The target is a DUF4180 domain-containing protein from Pseudomonadota.

Target sequence: MSDVITTLGNLRVWSCDPNGQHISTEADVNSLIGTAFGERADLVALPAVRLAQNFFDLQTGFAGLLVQKFVNYQLRLAVLGDISSACERSRALKDFVYESNLGSSCWFLGDLEDLGRKLV

Starting nanobody, numbered sequentially along the chain: QVQLVESGGGLVQAGGSLRLSCAASGSTSGFVIMGWYRQAPGKQRELVATIDTSDFKLYADSVKGRFTISRDNAKNTVYLQMNSLKPEDTAVYYCRHLQRRGSVLSSYWGQGTQVTVSS

Folding the sequences together gives this model.
């Protein structure tokens, strides 16, 4: 798998390689934003397996940092993959995912096909 | 409300340098992204460089290595040092102040300053 730039629902989507580096620090987030800017992406589709455990442990503040930075740069984020086990172990994460999916800035979806349907 | 005043534009020979300044006044708070956009005749306005509250900087590929963005927080001023200027850098340069406080997003633009690079 490799990074792919595609058009979904009139948006330029950067679909990230699931085998890329883990995203665990503010520097990693800034690198994503810099690459998204260079590719002129409107939305970053990031496989959940790229996210380190500190994202799913909301007490670390990392999920908030990641999502807020994307929002501040007017980038949309879609986290792709099965996170049901993490949500079962954390009521806070389950609530965060539910609230995020009601909005338009950050979505938690199963795969790219789900993202395509959401953007229509 | 934020007001932006750009300065530092002008005419310069290719290979030369200019330093743009953008002073912000008025009520600023929250997460702020300041930066420079440019618009050449007949083209769309494009991002040149930005700096945010956490000092994270972004540059367009066409200017990396030649332009440097910096900030003086005491003066509420952002600078764009433009070195090794090329004729294709000719444009009106606009300062932008993007401010986010919770769910409220505010965007302010300067009047623009002309940069002309002669061969």
């Amino acid at each position: 798998m490799s990074d792919v730039i595609t058009t979904l629902g009139n948006l330029r989507v950067w679909s990230c390689d699931p085998n890329g580096q883990h995203i665990s620090t503010e520097a990693d987030v800034n690198s994503l934003i810099g690459t998204a800017f260079g590719e002129r992406a409107d939305l970053v589709a990031l496989p959940a397996v790229r996210l380190a455990q500190n994202f799913f442990d909301l007490q670390t503040g990392f999920a908030g940092l990641l999502v807020q930075k994307f929002v501040n740069y007017q980038l949309r984020l879609a986290v792709l993959g099965d996170i049901s086990s993490a949500c079962e172990r954390s009521r806070a994460l389950k609530d965060f995912v539910y609230e995020s999916n009601l909005g338009s800035s950050c979505w938690f979806l199963g795969d790219l096909e789900d993202l395509g349907r959401k953007l229509v | 409300q934020v007001q932006l005043v750009e300065s530092g534009g002008g005419l310069v020979q290719a290979g030369g340098s200019l330093r743009l300044s953008c002073a912000a006044s008025g009520s600023t708070s929250g997460f702020v992204i300041m930066g420079w956009y440019r618009q050449a005749p007949g083209k769309q306005r494009e991002l040149v460089a930005t700096i945010d509250t956490s000092d994270f900087k972004l540059y367009a590929d066409s200017v990396k290595g030649r332009f440097t963005i910096s900030r003086d927080n005491a003066k509420n001023t952002v600078y764009l040092q433009m070195n090794s200027l090329k004729p294709e850098d000719t444009a009106v340069y606009y300062c932008r102040h993007l401010q986010r406080r919770g769910s409220v997003l505010s965007s302010y633009w300067g009047q623009g300053t002309q940069v002309t690079v002669s061969s």

All structures and binding outcomes here are predictions, with no experimental measurements behind them.

## Design 1

The nanobody changes are phenylalanine 56 to leucine and arginine 100 to valine. Phe56, in CDR2, rests against target Asn30 and Tyr73, while Arg100, in CDR3, lies against target Val71. This design is expected to be a weaker binder than the starting sequence, which remains the template. No reliable pose emerges, but both side chains shrink, so lost contact surface may be responsible.

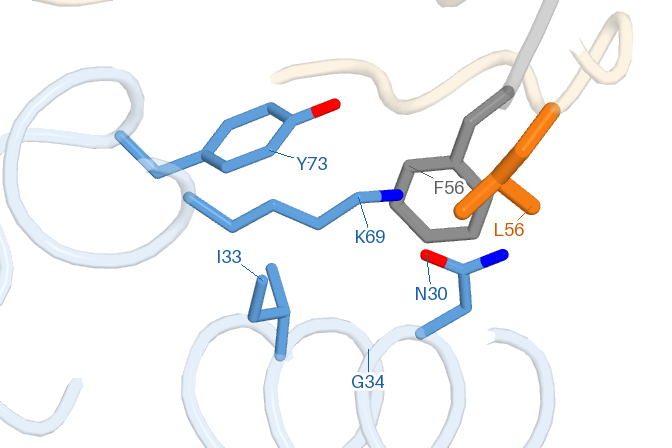
Phenylalanine 56 (old, gray) to leucine (new, orange), with target Asn30, Ile33 and Tyr73 in blue. In every panel, a dashed line is a polar contact in that particular model; a bond that most other predictions lack is treated as absent in the text.

## Design 2

Phenylalanine 56 goes to tyrosine, leucine 58 to methionine and leucine 105 to glutamate. Phe56 meets target Asn30 and Tyr73, Leu58 in CDR2 covers target Gly34 and Phe37, and Leu105 in CDR3 touches target Gln74. The modelled interaction gets weaker, and the template stays. The pose is uncertain, though adding a hydroxyl and a charge at packing positions could be costly.

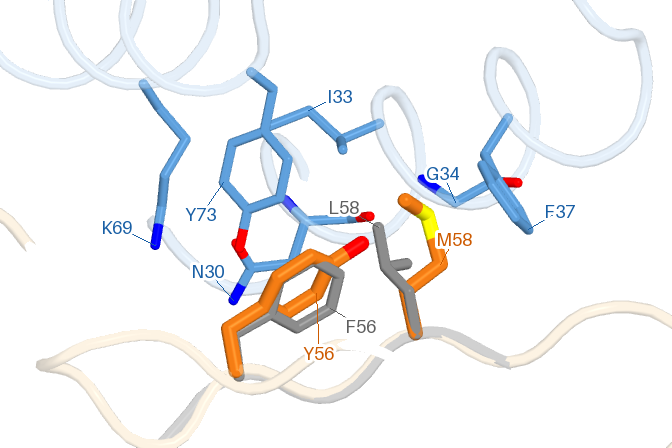
Phenylalanine 56 to tyrosine and leucine 58 to methionine, overlaid on the template's pose near target Asn30, Phe37 and Tyr73.

## Design 3

Aspartate 52 to leucine accompanies phenylalanine 56 to leucine. Both CDR2 residues lie against target Tyr73; Asp52 also hydrogen-bonds to it, and Phe56 reaches target Asn30. By the model, this design is less likely to bind, so neither change is kept. Its placement is unresolved, but a leucine side chain cannot supply the aspartate's hydrogen bond.

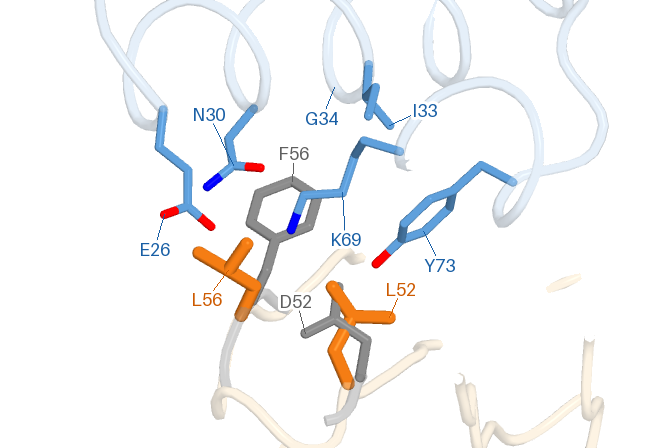
Aspartate 52 to leucine and phenylalanine 56 to leucine, overlaid on the template's pose near target Asn30, Lys69 and Tyr73.

## Design 4

Phenylalanine 56 to leucine now comes with leucine 98 to arginine. Phe56 sits on target Asn30 and Tyr73, whereas Leu98 in CDR3 only grazes target Gln74. The result is expected to be a much stronger binder and becomes the template.

Leu56 keeps both contacts and adds target Ile33. Arg98 hydrogen-bonds to the backbone of target Asn72, and the nanobody's unchanged Ser54 gains a hydrogen bond to target Asn30. Arginine's long, polar side chain plausibly anchors CDR3 where leucine could not. Leu56 also appears in designs 1 and 3, so its value may depend on its partners, and neither change can be credited alone.

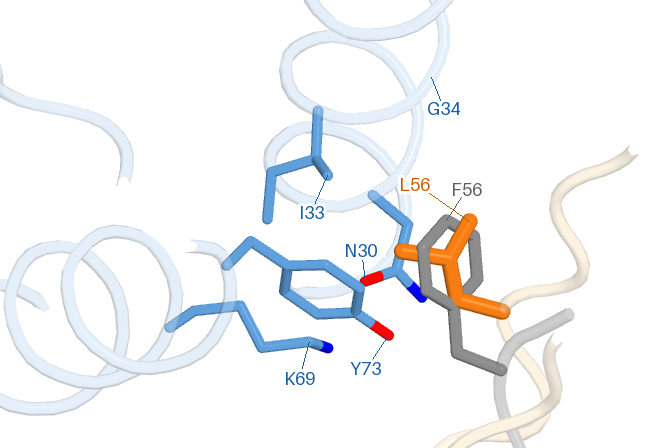
Phenylalanine 56 to leucine beside target Asn30, Ile33 and Tyr73.

## Design 5

Two CDR3 residues change: arginine 98 to leucine and arginine 100 to leucine. In the current template both hydrogen-bond to target Asn72, Arg98 through that residue's backbone. Binding becomes far less likely, by the model, and the template is retained. There is no dependable pose, but leucine side chains can make neither bond, which probably loosens the loop's hold.

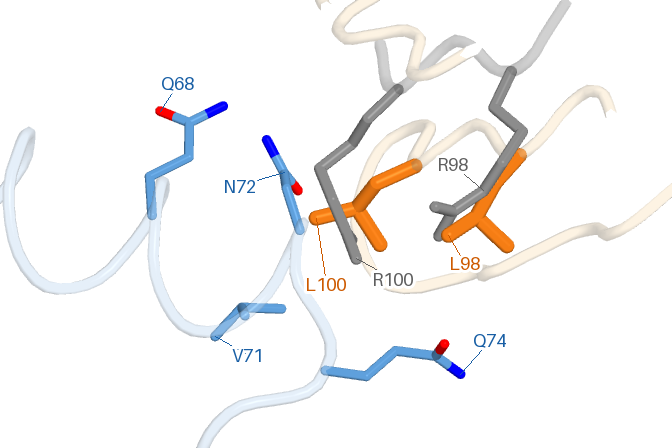
Arginine 98 to leucine and arginine 100 to leucine near target Val71, Asn72 and Gln74.

## Design 6

This design changes aspartate 52 to tyrosine and serine 54 to lysine in CDR2. Asp52 now forms a salt bridge with target Lys69 besides bonding to target Tyr73. Ser54 touches target Glu26 and hydrogen-bonds to target Asn30 and Lys69. The modelled interaction gets much weaker, and both changes are dropped. The geometry is uncertain, but removing a negative charge and adding a positive one beside target Lys69 is probably unfavorable.

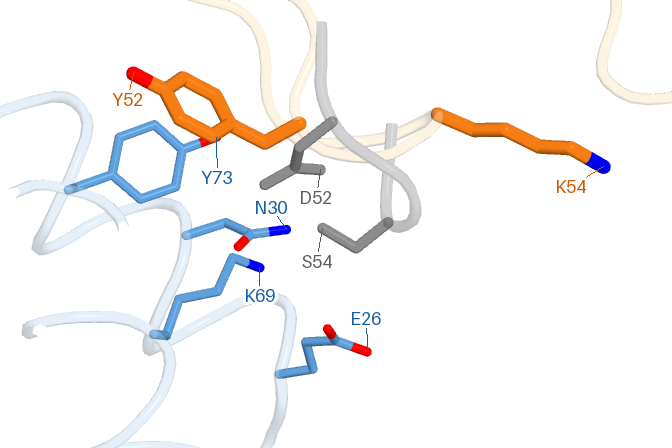
Aspartate 52 to tyrosine and serine 54 to lysine, overlaid on the template's pose near target Glu26, Asn30, Lys69 and Tyr73.

## Design 7

Leucine 58 to alanine is paired with tyrosine 59 to aspartate. Leu58 nestles against target Phe37 and Tyr73, while its CDR2 neighbor Tyr59 just brushes target Phe37. A much weaker binder is expected, leaving the template in place. The model cannot place this design confidently; alanine may be too short to cover the two aromatic rings.

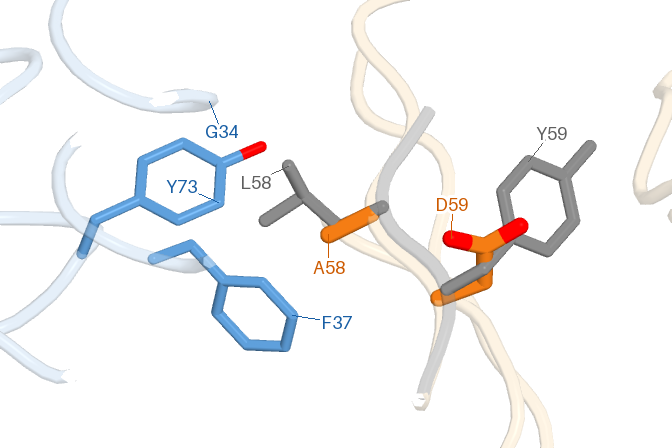
Leucine 58 to alanine and tyrosine 59 to aspartate, overlaid on the template's pose near target Phe37 and Tyr73.

## Design 8

The changes are phenylalanine 31 to leucine, leucine 56 to phenylalanine and leucine 58 to glycine. Phe31 in CDR1 contacts target Lys69, Asn72 and Tyr73. Leu56 meets target Asn30, Ile33 and Tyr73, and Leu58 meets target Phe37 and Tyr73. The model finds this design far less likely to bind, and it is set aside. No clear pose results, but all three changes disturb the packing around target Tyr73, with glycine removing a side chain entirely.

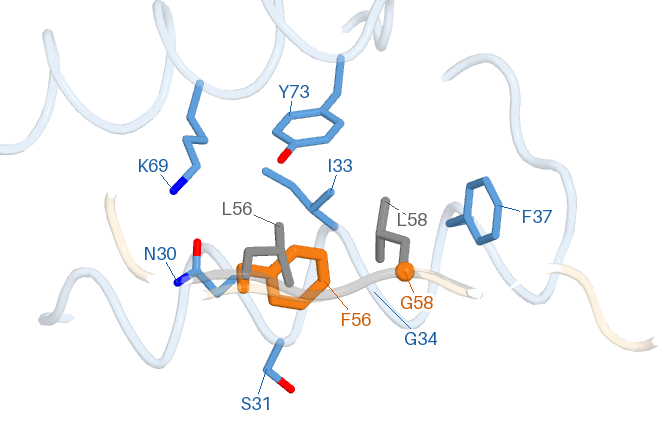
Leucine 56 to phenylalanine and leucine 58 to glycine, overlaid on the template's pose near target Ile33, Phe37 and Tyr73.

## Design 9

Here aspartate 52 goes to glutamate and leucine 56 to valine. Asp52 links target Lys69 and Tyr73, and Leu56 fits against target Asn30, Ile33 and Tyr73. The modelled interaction weakens sharply, so the template stands. Contacts cannot be read reliably. Charge and hydrophobicity are preserved, which suggests that length or shape matters at one or both positions.

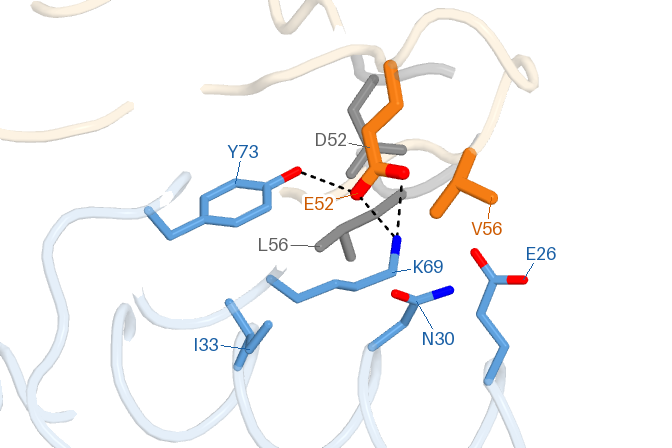
Aspartate 52 to glutamate and leucine 56 to valine near target Ile33, Lys69 and Tyr73.

## Design 10

Methionine 34 changes to glutamine, arginine 100 to threonine and serine 103 to leucine. Neither Met34 in CDR1 nor Ser103 in CDR3 has a steady target contact, while Arg100 hydrogen-bonds to target Asn72. This design is more likely to bind, by the model, and takes over as the template.

Gln34 makes no steady contact either, and Thr100 only skims target Gln68 and Asn72. Leu103, however, settles against target Val71, and the nanobody's Leu105 gains contact with target Gln74. The new hydrophobic packing may outweigh the lost hydrogen bond, though the three changes are not tested separately.

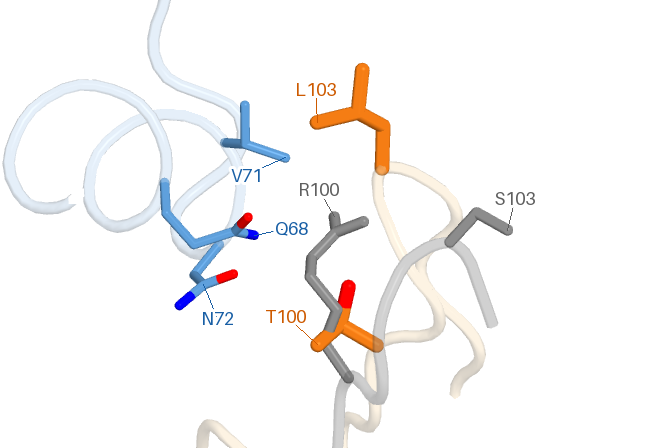
Arginine 100 to threonine and serine 103 to leucine near target Gln68, Val71 and Asn72.

## Design 11

This design combines leucine 58 to arginine, tyrosine 59 to valine and arginine 98 to serine. Leu58 contacts target Phe37 and Tyr73, Tyr59 grazes target Phe37, and Arg98 hydrogen-bonds to target Gln74 and the Asn72 backbone. It is expected to be a far weaker binder and is not kept.

Arg58 touches only target Phe37, and Val59 has no steady contact. Ser98 bonds to target Asn72 but not Gln74. The nanobody's Phe31 gains contacts with target Gln68, Lys69 and Asn72, yet its Val32 leaves target Asn72, its Leu47 leaves target Phe37, and its Asp52 loses the salt bridge. The interface appears to shift, with the gains failing to repay the losses.

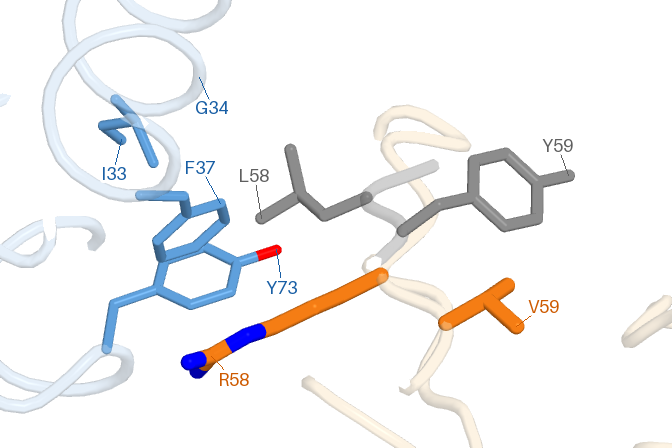
Leucine 58 to arginine and tyrosine 59 to valine beside target Phe37 and Tyr73.

## Design 12

Serine 54 goes to arginine and leucine 103 to tyrosine. Ser54 hydrogen-bonds to target Asn30 and Lys69, and Leu103 leans on target Val71. By the model, binding is much less likely, and the template is unchanged. With no trustworthy pose, crowding by either larger side chain, or repulsion between arginine and target Lys69, remains only a possibility.

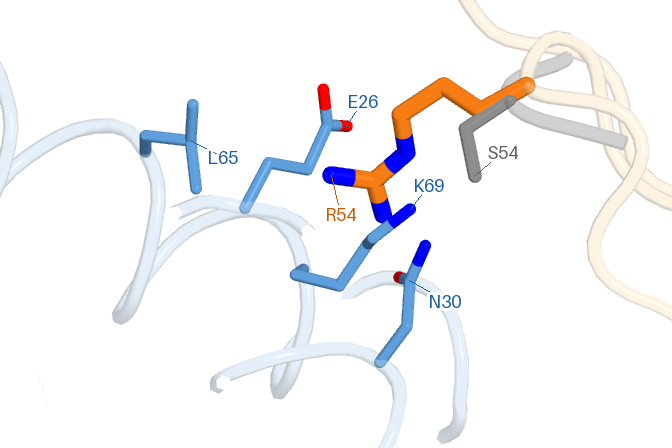
Serine 54 to arginine, overlaid on the template's pose near target Glu26, Asn30 and Lys69.

## Design 13

Leucine 56 to threonine joins leucine 103 to asparagine. The first leucine covers target Asn30, Ile33 and Tyr73, and the second covers target Val71. The modelled interaction becomes much weaker, so both leucines stay. The binding mode is unresolved, but polar replacements probably suit these largely hydrophobic contacts poorly.

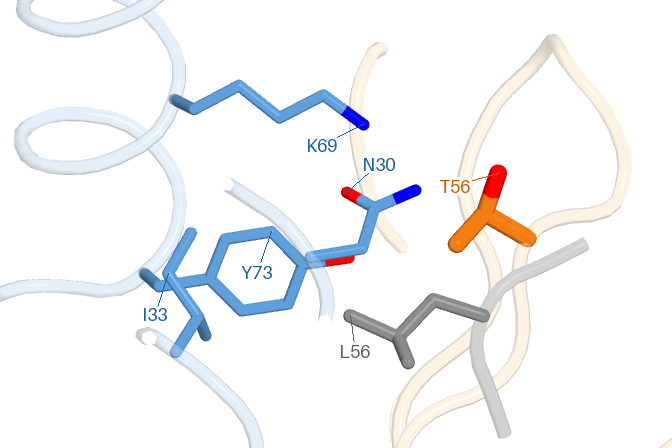
Leucine 56 to threonine near target Asn30, Ile33 and Tyr73.

## Design 14

The changes are aspartate 52 to glutamate, serine 54 to proline and leucine 105 to valine. Asp52 and Ser54 both engage target Lys69, bonding also to target Tyr73 and Asn30 respectively, while Leu105 touches target Gln74. The expected result is a much weaker binder, which is discarded. No firm pose is available, but proline lacks serine's hydroxyl and constrains the backbone, so it could disrupt this polar network.

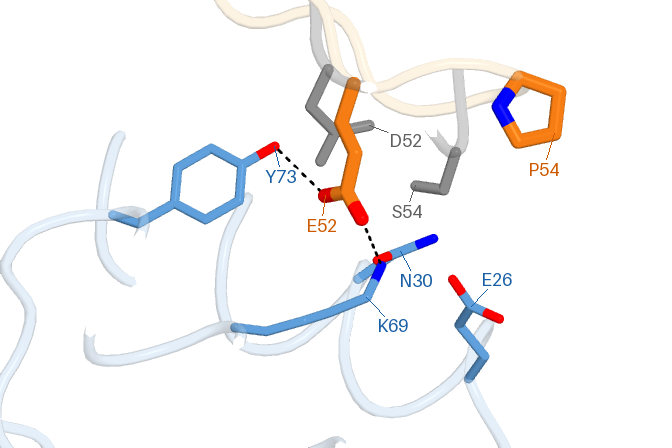
Aspartate 52 to glutamate and serine 54 to proline near target Asn30, Lys69 and Tyr73.

## Design 15

Serine 54 to glutamate comes with leucine 103 to isoleucine. Ser54 bridges target Asn30 and Lys69, and Leu103 contacts target Val71. This design is far less likely to bind, by the model, and the template holds. Its contacts are unknown. Glutamate could pair with target Lys69, but may be too long or be repelled by target Glu26; isoleucine's different branching could also matter.

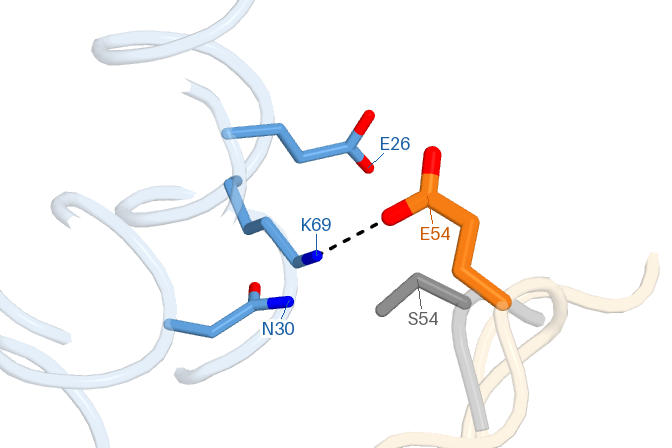
Serine 54 to glutamate among target Glu26, Asn30 and Lys69.

## Design 16

Isoleucine 33 goes to proline, leucine 58 to glutamate and leucine 103 to phenylalanine. Ile33 in CDR1 rests on target Asn72 and Tyr73, Leu58 on target Phe37 and Tyr73, and Leu103 on target Val71. The modelled interaction is greatly weakened, and none of the changes is adopted. The pose is uncertain, but proline may distort CDR1, and a charge against aromatic rings is probably costly.

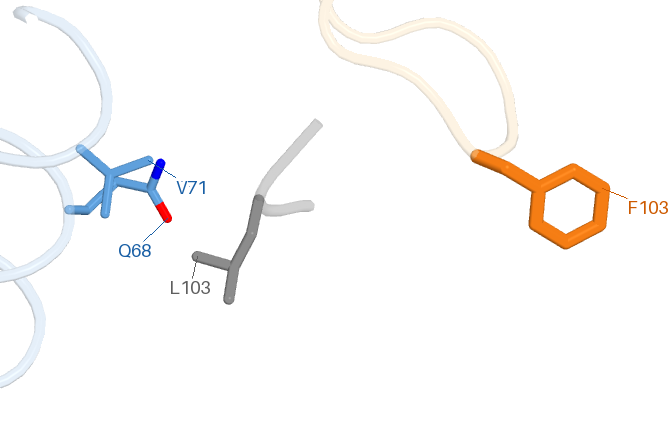
Leucine 103 to phenylalanine, overlaid on the template's pose near target Gln68 and Val71.

## Design 17

This design changes serine 54 to threonine, tyrosine 59 to arginine and leucine 103 to threonine. Ser54 bonds to target Asn30 and Lys69, Tyr59 brushes target Phe37, and Leu103 meets target Val71. It is expected to be a much weaker binder, so the template remains.

Thr54 preserves both hydrogen bonds, and Arg59 still brushes target Phe37. Thr103, though, has no steady contact, and the nanobody's Leu105 loses target Gln74. Lost CDR3 packing is the likeliest explanation, mirroring the contacts gained in design 10.

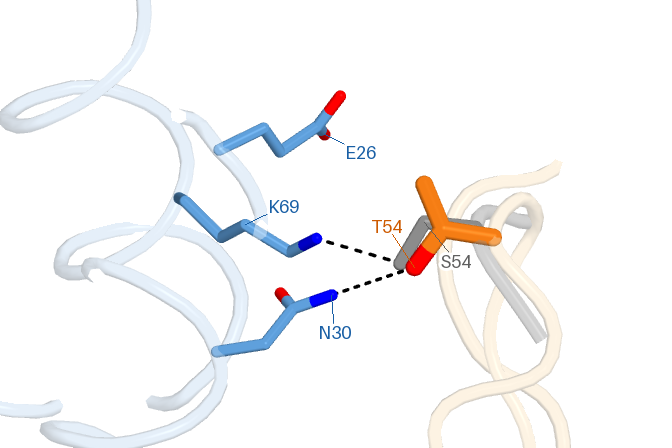
Serine 54 to threonine beside target Glu26, Asn30 and Lys69.

## Design 18

Leucine 58 changes to proline, threonine 100 to arginine and glycine 102 to threonine. Leu58 lies against target Phe37 and Tyr73. In CDR3, Thr100 lightly touches target Gln68 and Asn72, and Gly102 skims target Gln68. The model makes binding far less likely, and the changes are dropped. There is no reliable pose. Since earlier templates carry Arg100, backbone strain from adding proline or losing glycine seems the more plausible cause.

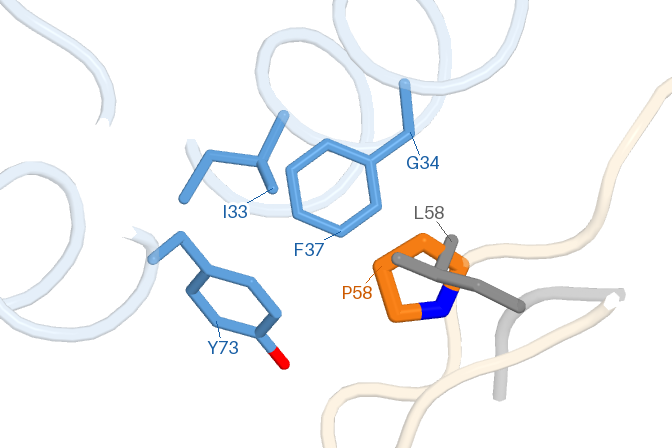
Leucine 58 to proline near target Ile33, Phe37 and Tyr73.

## What the predictions favor

Design 10 is the best overall, with a confidently modelled interface, and is expected to be a much stronger binder than the start. It carries Gln34, Leu56, Arg98, Thr100 and Leu103.

Final sequence: QVQLVESGGGLVQAGGSLRLSCAASGSTSGFVIQGWYRQAPGKQRELVATIDTSDLKLYADSVKGRFTISRDNAKNTVYLQMNSLKPEDTAVYYCRHRQTRGLVLSSYWGQGTQVTVSS

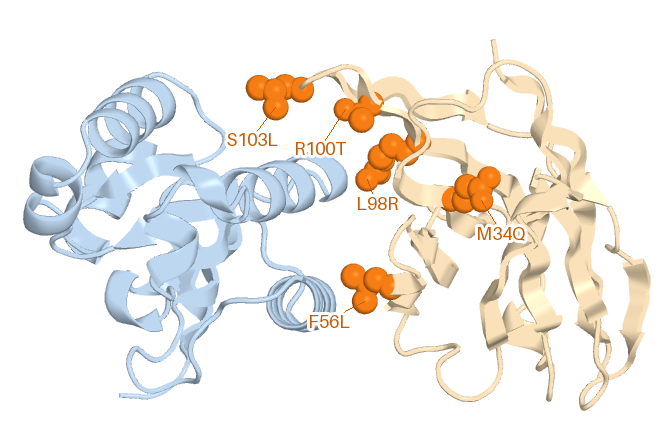
The final complex, with the target pale blue, the nanobody pale orange and side chains that differ from the start as orange spheres.

The predictions favor aliphatic side chains on the target's helical surface. The nanobody's Ile33, Leu56 and Leu58 surround target Tyr73, with Leu56 also reaching target Ile33, and Leu58 and framework Leu47 covering target Phe37. In CDR3, leucines at 103 and 105 suit target Val71 and Gln74.

Beside this packing, the model favors short polar residues in CDR2: Asp52 for target Lys69 and Tyr73, and Ser54 for target Asn30 and Lys69. Position 98 appears to need a long hydrogen-bond donor, with arginine reaching both target Gln74 and the Asn72 backbone.

The predictions argue against bulky residues at 52 and 54, small or polar replacements for the packing leucines, and proline in the contacting loops. Because every design combines changes, these preferences are inferences about individual positions.